Reshaping a minibinder against Paenibacillus immunity protein 41

The starting design is an 87-residue minibinder that rests its first and third helices against immunity protein 41 from Paenibacillus. All structures and effects here are computed, not measured, with each effect based on how a structure prediction model rates the interface.

Target sequence: MKNIKEKILDEVTAGEGSFLIEIRIELNWDHYKFQNLLLLLNEFLKTNEAGDYLERELSAGIWYVTNFIPHWTSHESFRKSNNYSEEYYRSAYELLEFIASWYFMGHCPFIGDDMNSEIMKLRELI

Starting design: MSDEEKDEKLKEKIFLMIEFNEDFYKKAHDRLSKNGNSPDAYAEIEDIEEFLEILKEIKKKAKEGKDLEKLYENLKKKMLEFFKVIF

Target residues are labelled as such; all others belong to the binder. On helix 1, L16, M17, F20 and F24 cover a patch formed by target L27, W72, H75 and S77. On helix 3, K76, M79 and F83 gather around target I25, and K76 forms a salt bridge with target E26. Each variant is made from, and compared with, the best design so far.

What do the loop substitutions N37G and F87P do? Predicted binding is stronger, and both are carried forward. Position 37 has no steady target contact either way. F87 lay against target Y64, whereas proline only grazes target R24 and Y64, so the contacts do not explain the gain.

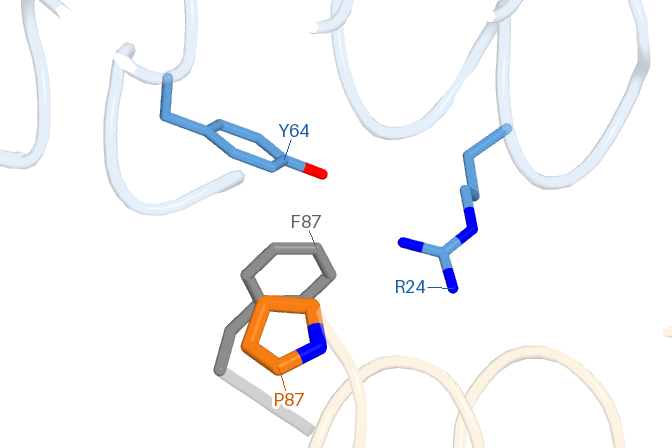
F87P beside target R24 and Y64, with the old side chain gray, the new one orange and target residues blue. Only one of the repeated predictions is pictured each time, with dashes for its possible hydrogen bonds; the text goes by what most predictions agree on, which may be fewer bonds.

How do K13R and F82V fare? They are predicted to be tolerated, without benefit, and are not kept. Arginine preserves lysine's charge and its hydrogen bond to the backbone of target E26. F82 on helix 3 only brushed target R24, so there was probably little to lose.

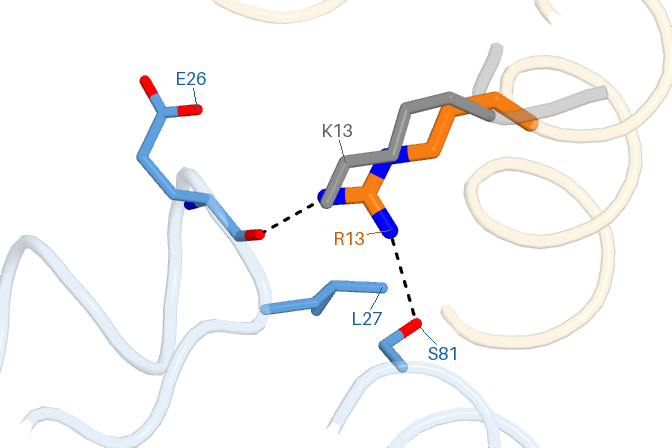
K13R near target E26, L27 and S81.

What if L16V and D23S shorten two helix 1 side chains? The variant is predicted to bind worse. Serine retains the hydrogen bond to target H75, but valine gives up leucine's packing against target S77. Both new residues also favor helices less than leucine does, though the cause is not isolated.

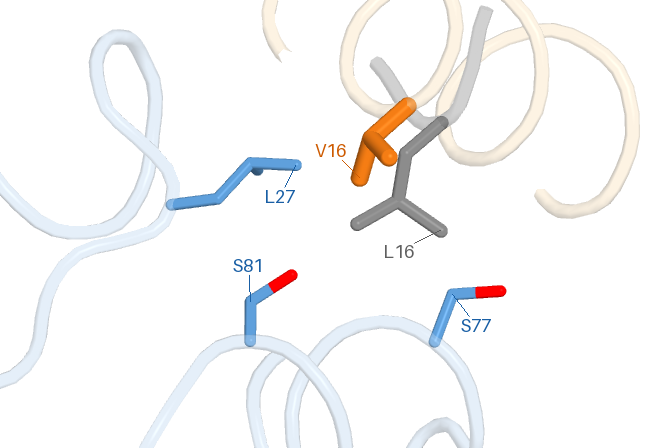
L16V near target L27, S77 and S81.

What comes of combining L16K, K76M and F83M? Predicted binding is far weaker, and the binder cannot be placed reliably, leaving the new contacts unknown. Methionine cannot reproduce K76's salt bridge to target E26. The packing of L16 against target S77, and of F83 against target A14, I21 and R24, may suffer too.

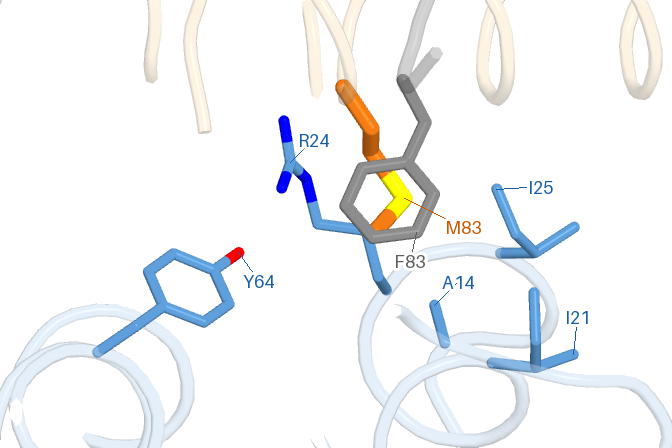
F83M with target A14, I21 and R24.

How does helix 1 respond to F20V and F24Y? This pair comes out ahead in the prediction and is kept. Valine retains phenylalanine's neighbors and adds target F78, while Y24 stays on target W72 and trades target H71 for target F68. E19 gains a hydrogen bond to target S77 as D23 loses its own to target H75. A smaller nonpolar residue at 20 may let the helix settle more snugly.

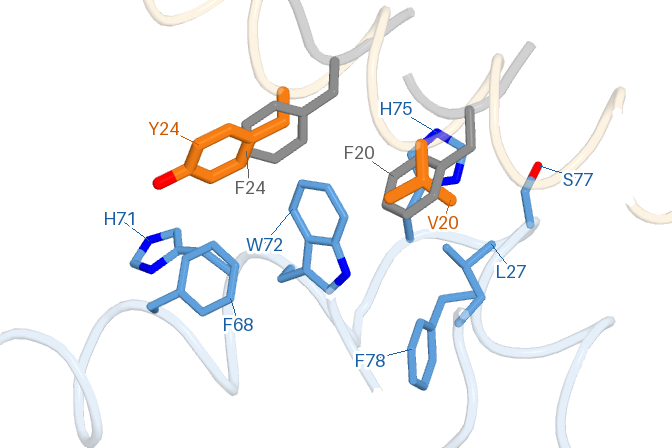
F20V and F24Y among target L27, F68, W72 and F78.

What about K13F and E19I? Together they are predicted to be damaging. Hydrogen bonds to the target E26 backbone and to target S77 disappear, since neither new side chain can form them. F13 leans on target L27 instead, which apparently does not compensate.

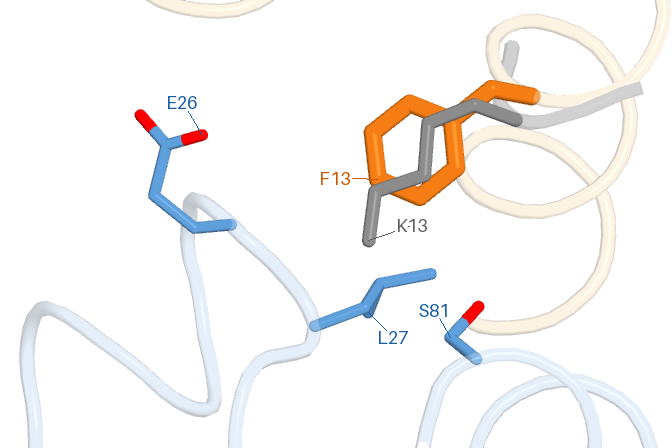
K13F beside target E26 and L27.

Where do L16F and Y24M lead? The variant is predicted to bind far worse. F16 leaves target K80 and reaches target L27, F78 and S81, while V20 loses target H75 and F78, suggesting that the ring crowds its neighbor out. M24 also lacks tyrosine's contact with target F68.

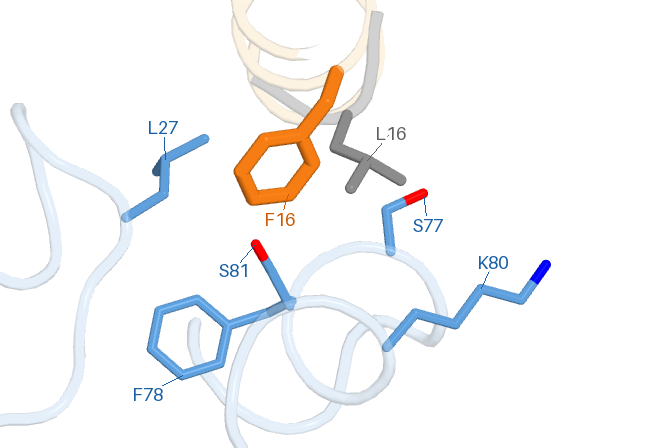
L16F among target L27, S77, F78 and S81.

What happens when L16E and E19K rearrange the charges? Predicted binding is about the same, and neither is adopted. E16 preserves leucine's packing, adding a hydrogen bond to target S77 and a salt bridge to target K80. K19 exchanges the bond to target S77 for a salt bridge with target E76. Such pairs may only repay the cost of shedding water.

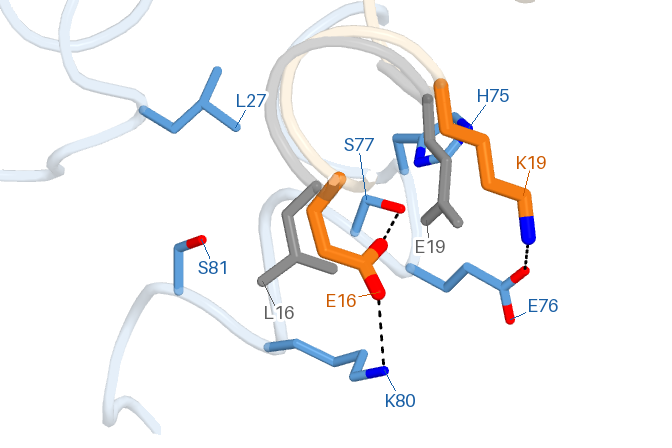
L16E and E19K near target E76, S77 and K80.

How do K76Y and L80V affect helix 3? They come out behind in the prediction. Tyrosine touches target I25 and E26 but has no charge for the salt bridge. Valine keeps target I25 yet falls short of target I21, which leucine reached. Either loss could matter.

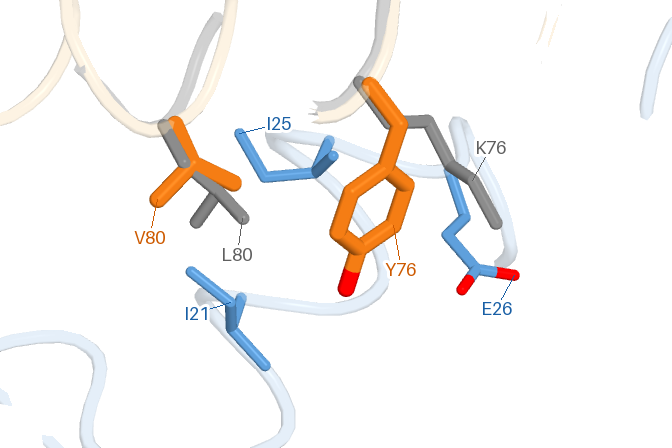
K76Y and L80V beside target I21, I25 and E26.

And L16Y with K76H? Predicted binding is weaker. Position 16 shifts from target S77 and K80 to target L27 and S81, also bonding to the target F78 backbone. Histidine offers target E26 a hydrogen bond in place of a salt bridge, and K13 lets go of that residue, plausibly loosening the hold there.

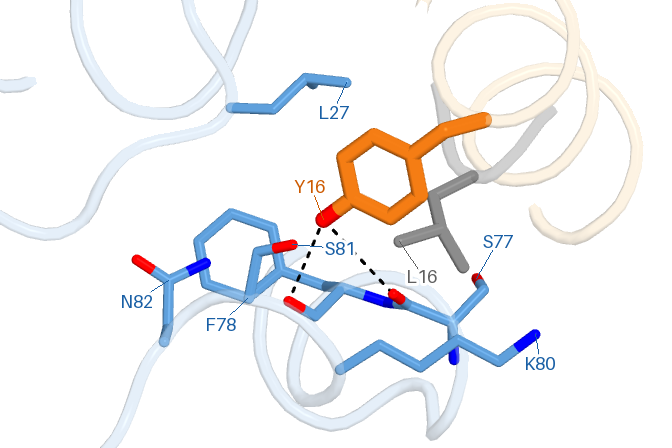
L16Y near target L27, F78 and S81.

What is the effect of V20S and F83L? The pair is predicted to bind worse. L83 meets target R24 as phenylalanine did, but S20 retains only target W72, losing target L27, H75, S77 and F78. Small, polar serine seems poorly suited to this largely nonpolar pocket.

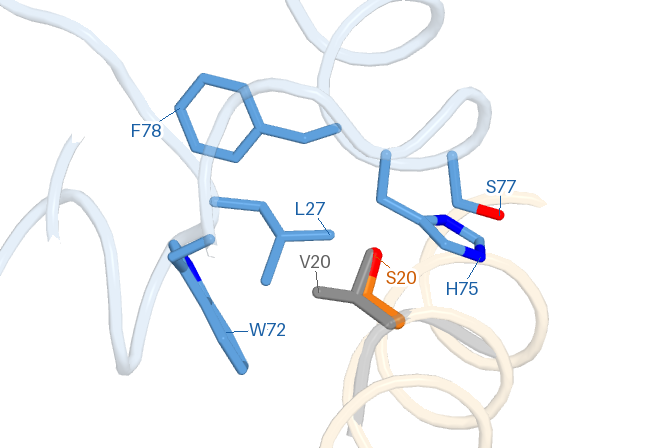
V20S among target L27, W72, H75 and F78.

What follows from K76E and P87V? They are predicted to be severely damaging. Glutamate still lies against target I25 but puts a negative charge beside target E26, which also loses its hydrogen bonds from K13 and Y72. Repulsion is the likelier cause, since V87 forfeits only proline's glancing contacts.

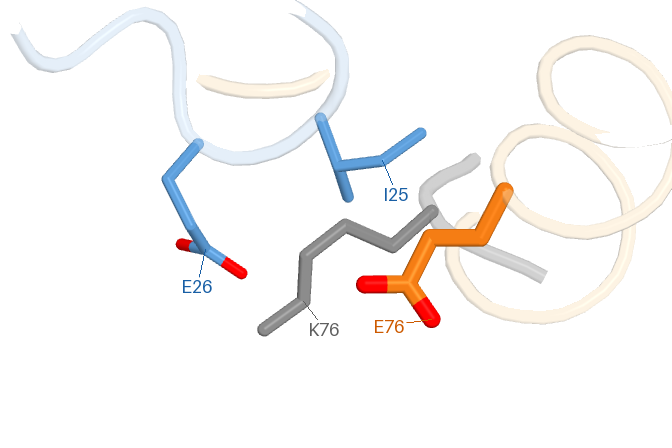
K76E beside target I25 and E26.

How do E19G and N21F compare? This variant comes out behind in the prediction. F21 rests on target W72 as asparagine did. Glycine drops the hydrogen bond to target S77, and its flexibility may also destabilize helix 1.

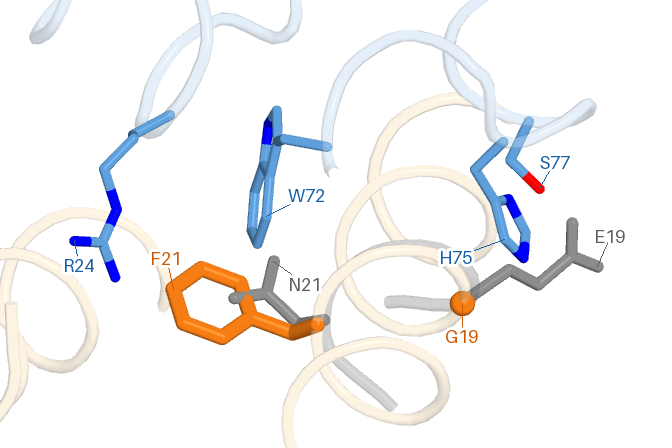
E19G and N21F near target W72, H75 and S77.

What do V20L, M79A and L80R do together? They are predicted to be advantageous, and all three are carried forward. Leucine sits among target L27, W72, H75 and F78, giving up valine's contact with target S77. A79 largely withdraws from target I25, while R80 preserves packing against target I21 and I25, presumably through its hydrocarbon stem. F83 gains target I21 and P87 gains target Y64, so a subtle reseating may be responsible.

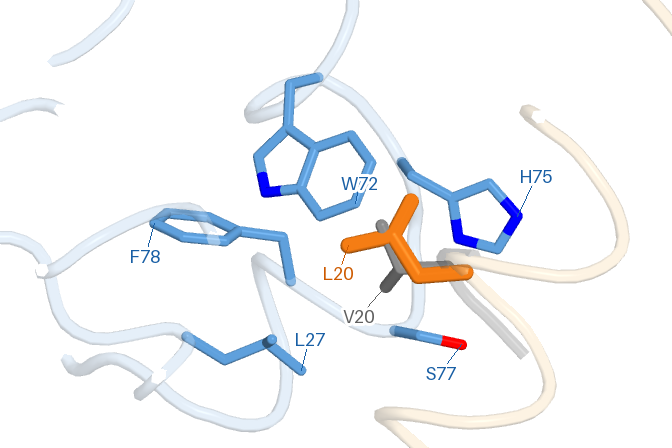
V20L among target L27, W72, H75 and F78.

What if K13R, L20F and A79W enlarge three side chains? Predicted binding is far weaker, with no trustworthy arrangement of the complex to inspect. K13R was tolerated earlier, so suspicion falls on the rings, which may crowd the pocket at target L27 and W72 or the surface at target I25.

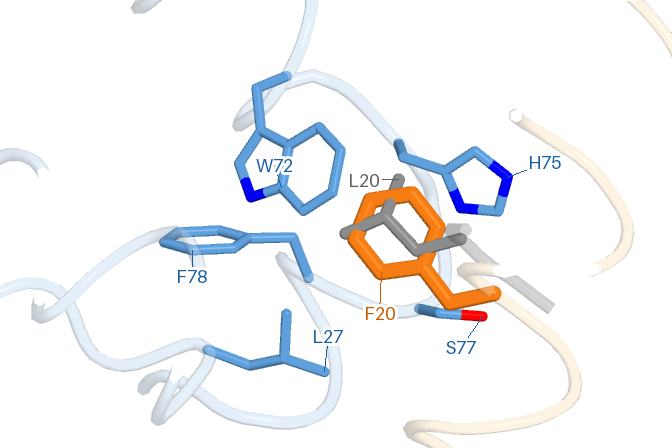
L20F with target L27, W72, H75 and F78.

What if L16A and L20V shrink two? The variant draws level in the prediction and is not retained. Alanine gives up leucine's packing against target S77 and K80, while valine keeps the pocket contacts and adds target S77. A large side chain at 16 appears dispensable here.

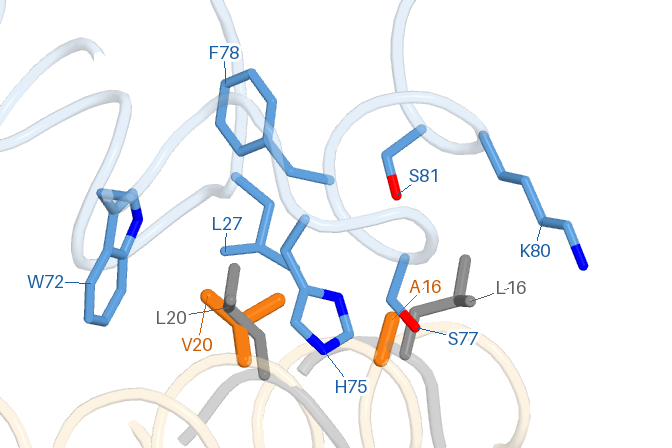
L20V and L16A near target L27, W72, S77 and K80.

How do L16D and L20A behave at the same positions? They are predicted to bind worse. Aspartate stays against target S77 and forms a salt bridge with target K80, but A20 touches only target W72. As with serine, an underfilled pocket is the probable cost.

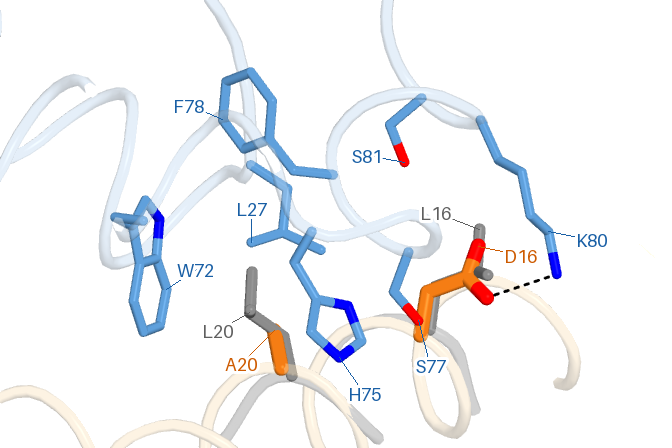
L20A and L16D near target W72, S77 and K80.

What results from L16Q, Y24L and P87A? Predicted binding is weaker. Glutamine trades contact with target K80 for a hydrogen bond to target S81, and L24 still meets target F68 and W72, though without a ring. A87 only skims target Y64, and F83 loses target I21. Several small packing losses may add up.

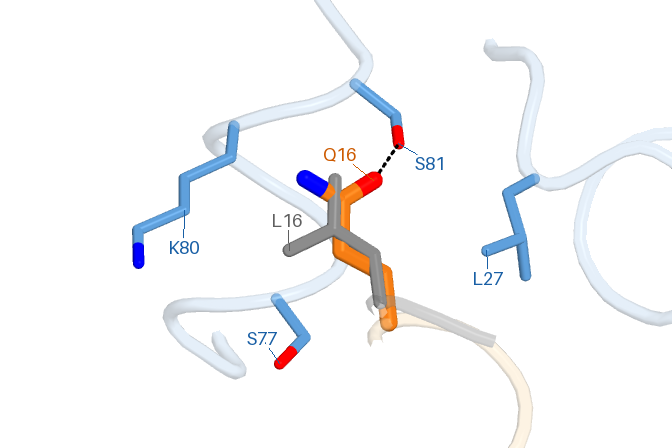
L16Q near target S77, K80 and S81.

The best design overall carries F20L, F24Y, N37G, M79A, L80R and F87P. It is predicted to bind far better than the start, with a confidently modelled interface.

Final design: MSDEEKDEKLKEKIFLMIELNEDYYKKAHDRLSKNGGSPDAYAEIEDIEEFLEILKEIKKKAKEGKDLEKLYENLKKKAREFFKVIP

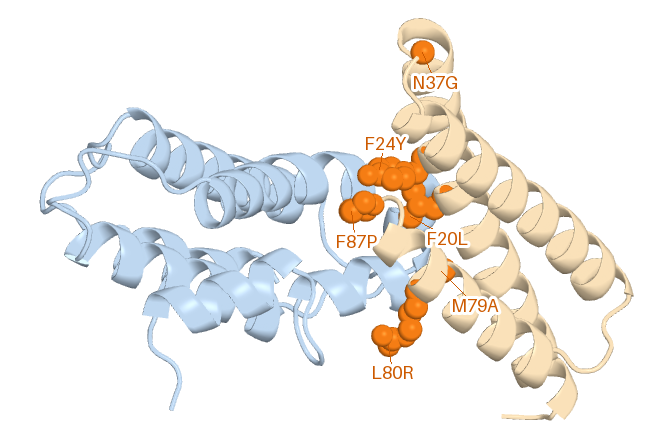
The final complex, with the target pale blue, the binder pale orange and side chains that differ from the start as orange spheres.

Because substitutions always came in groups, preferences at single positions are inferences. On helix 1, the predictions favor leucine or valine at 20, in the pocket of target L27, W72, H75 and F78, and tyrosine at 24 against target F68 and W72. They also favor lysine or arginine at 13, bonding to the target E26 backbone, and a long, charged residue at 19. Position 16 accepts leucine, glutamate or alanine in suitable company.

On helix 3, the predictions favor lysine at 76 opposite target E26, a side chain at 80 long enough to span target I21 and I25, and phenylalanine at 83 against target A14, I21 and R24. They disfavor rings at 16, an aromatic or very small residue at 20, and any loss of positive charge at 76, particularly its reversal.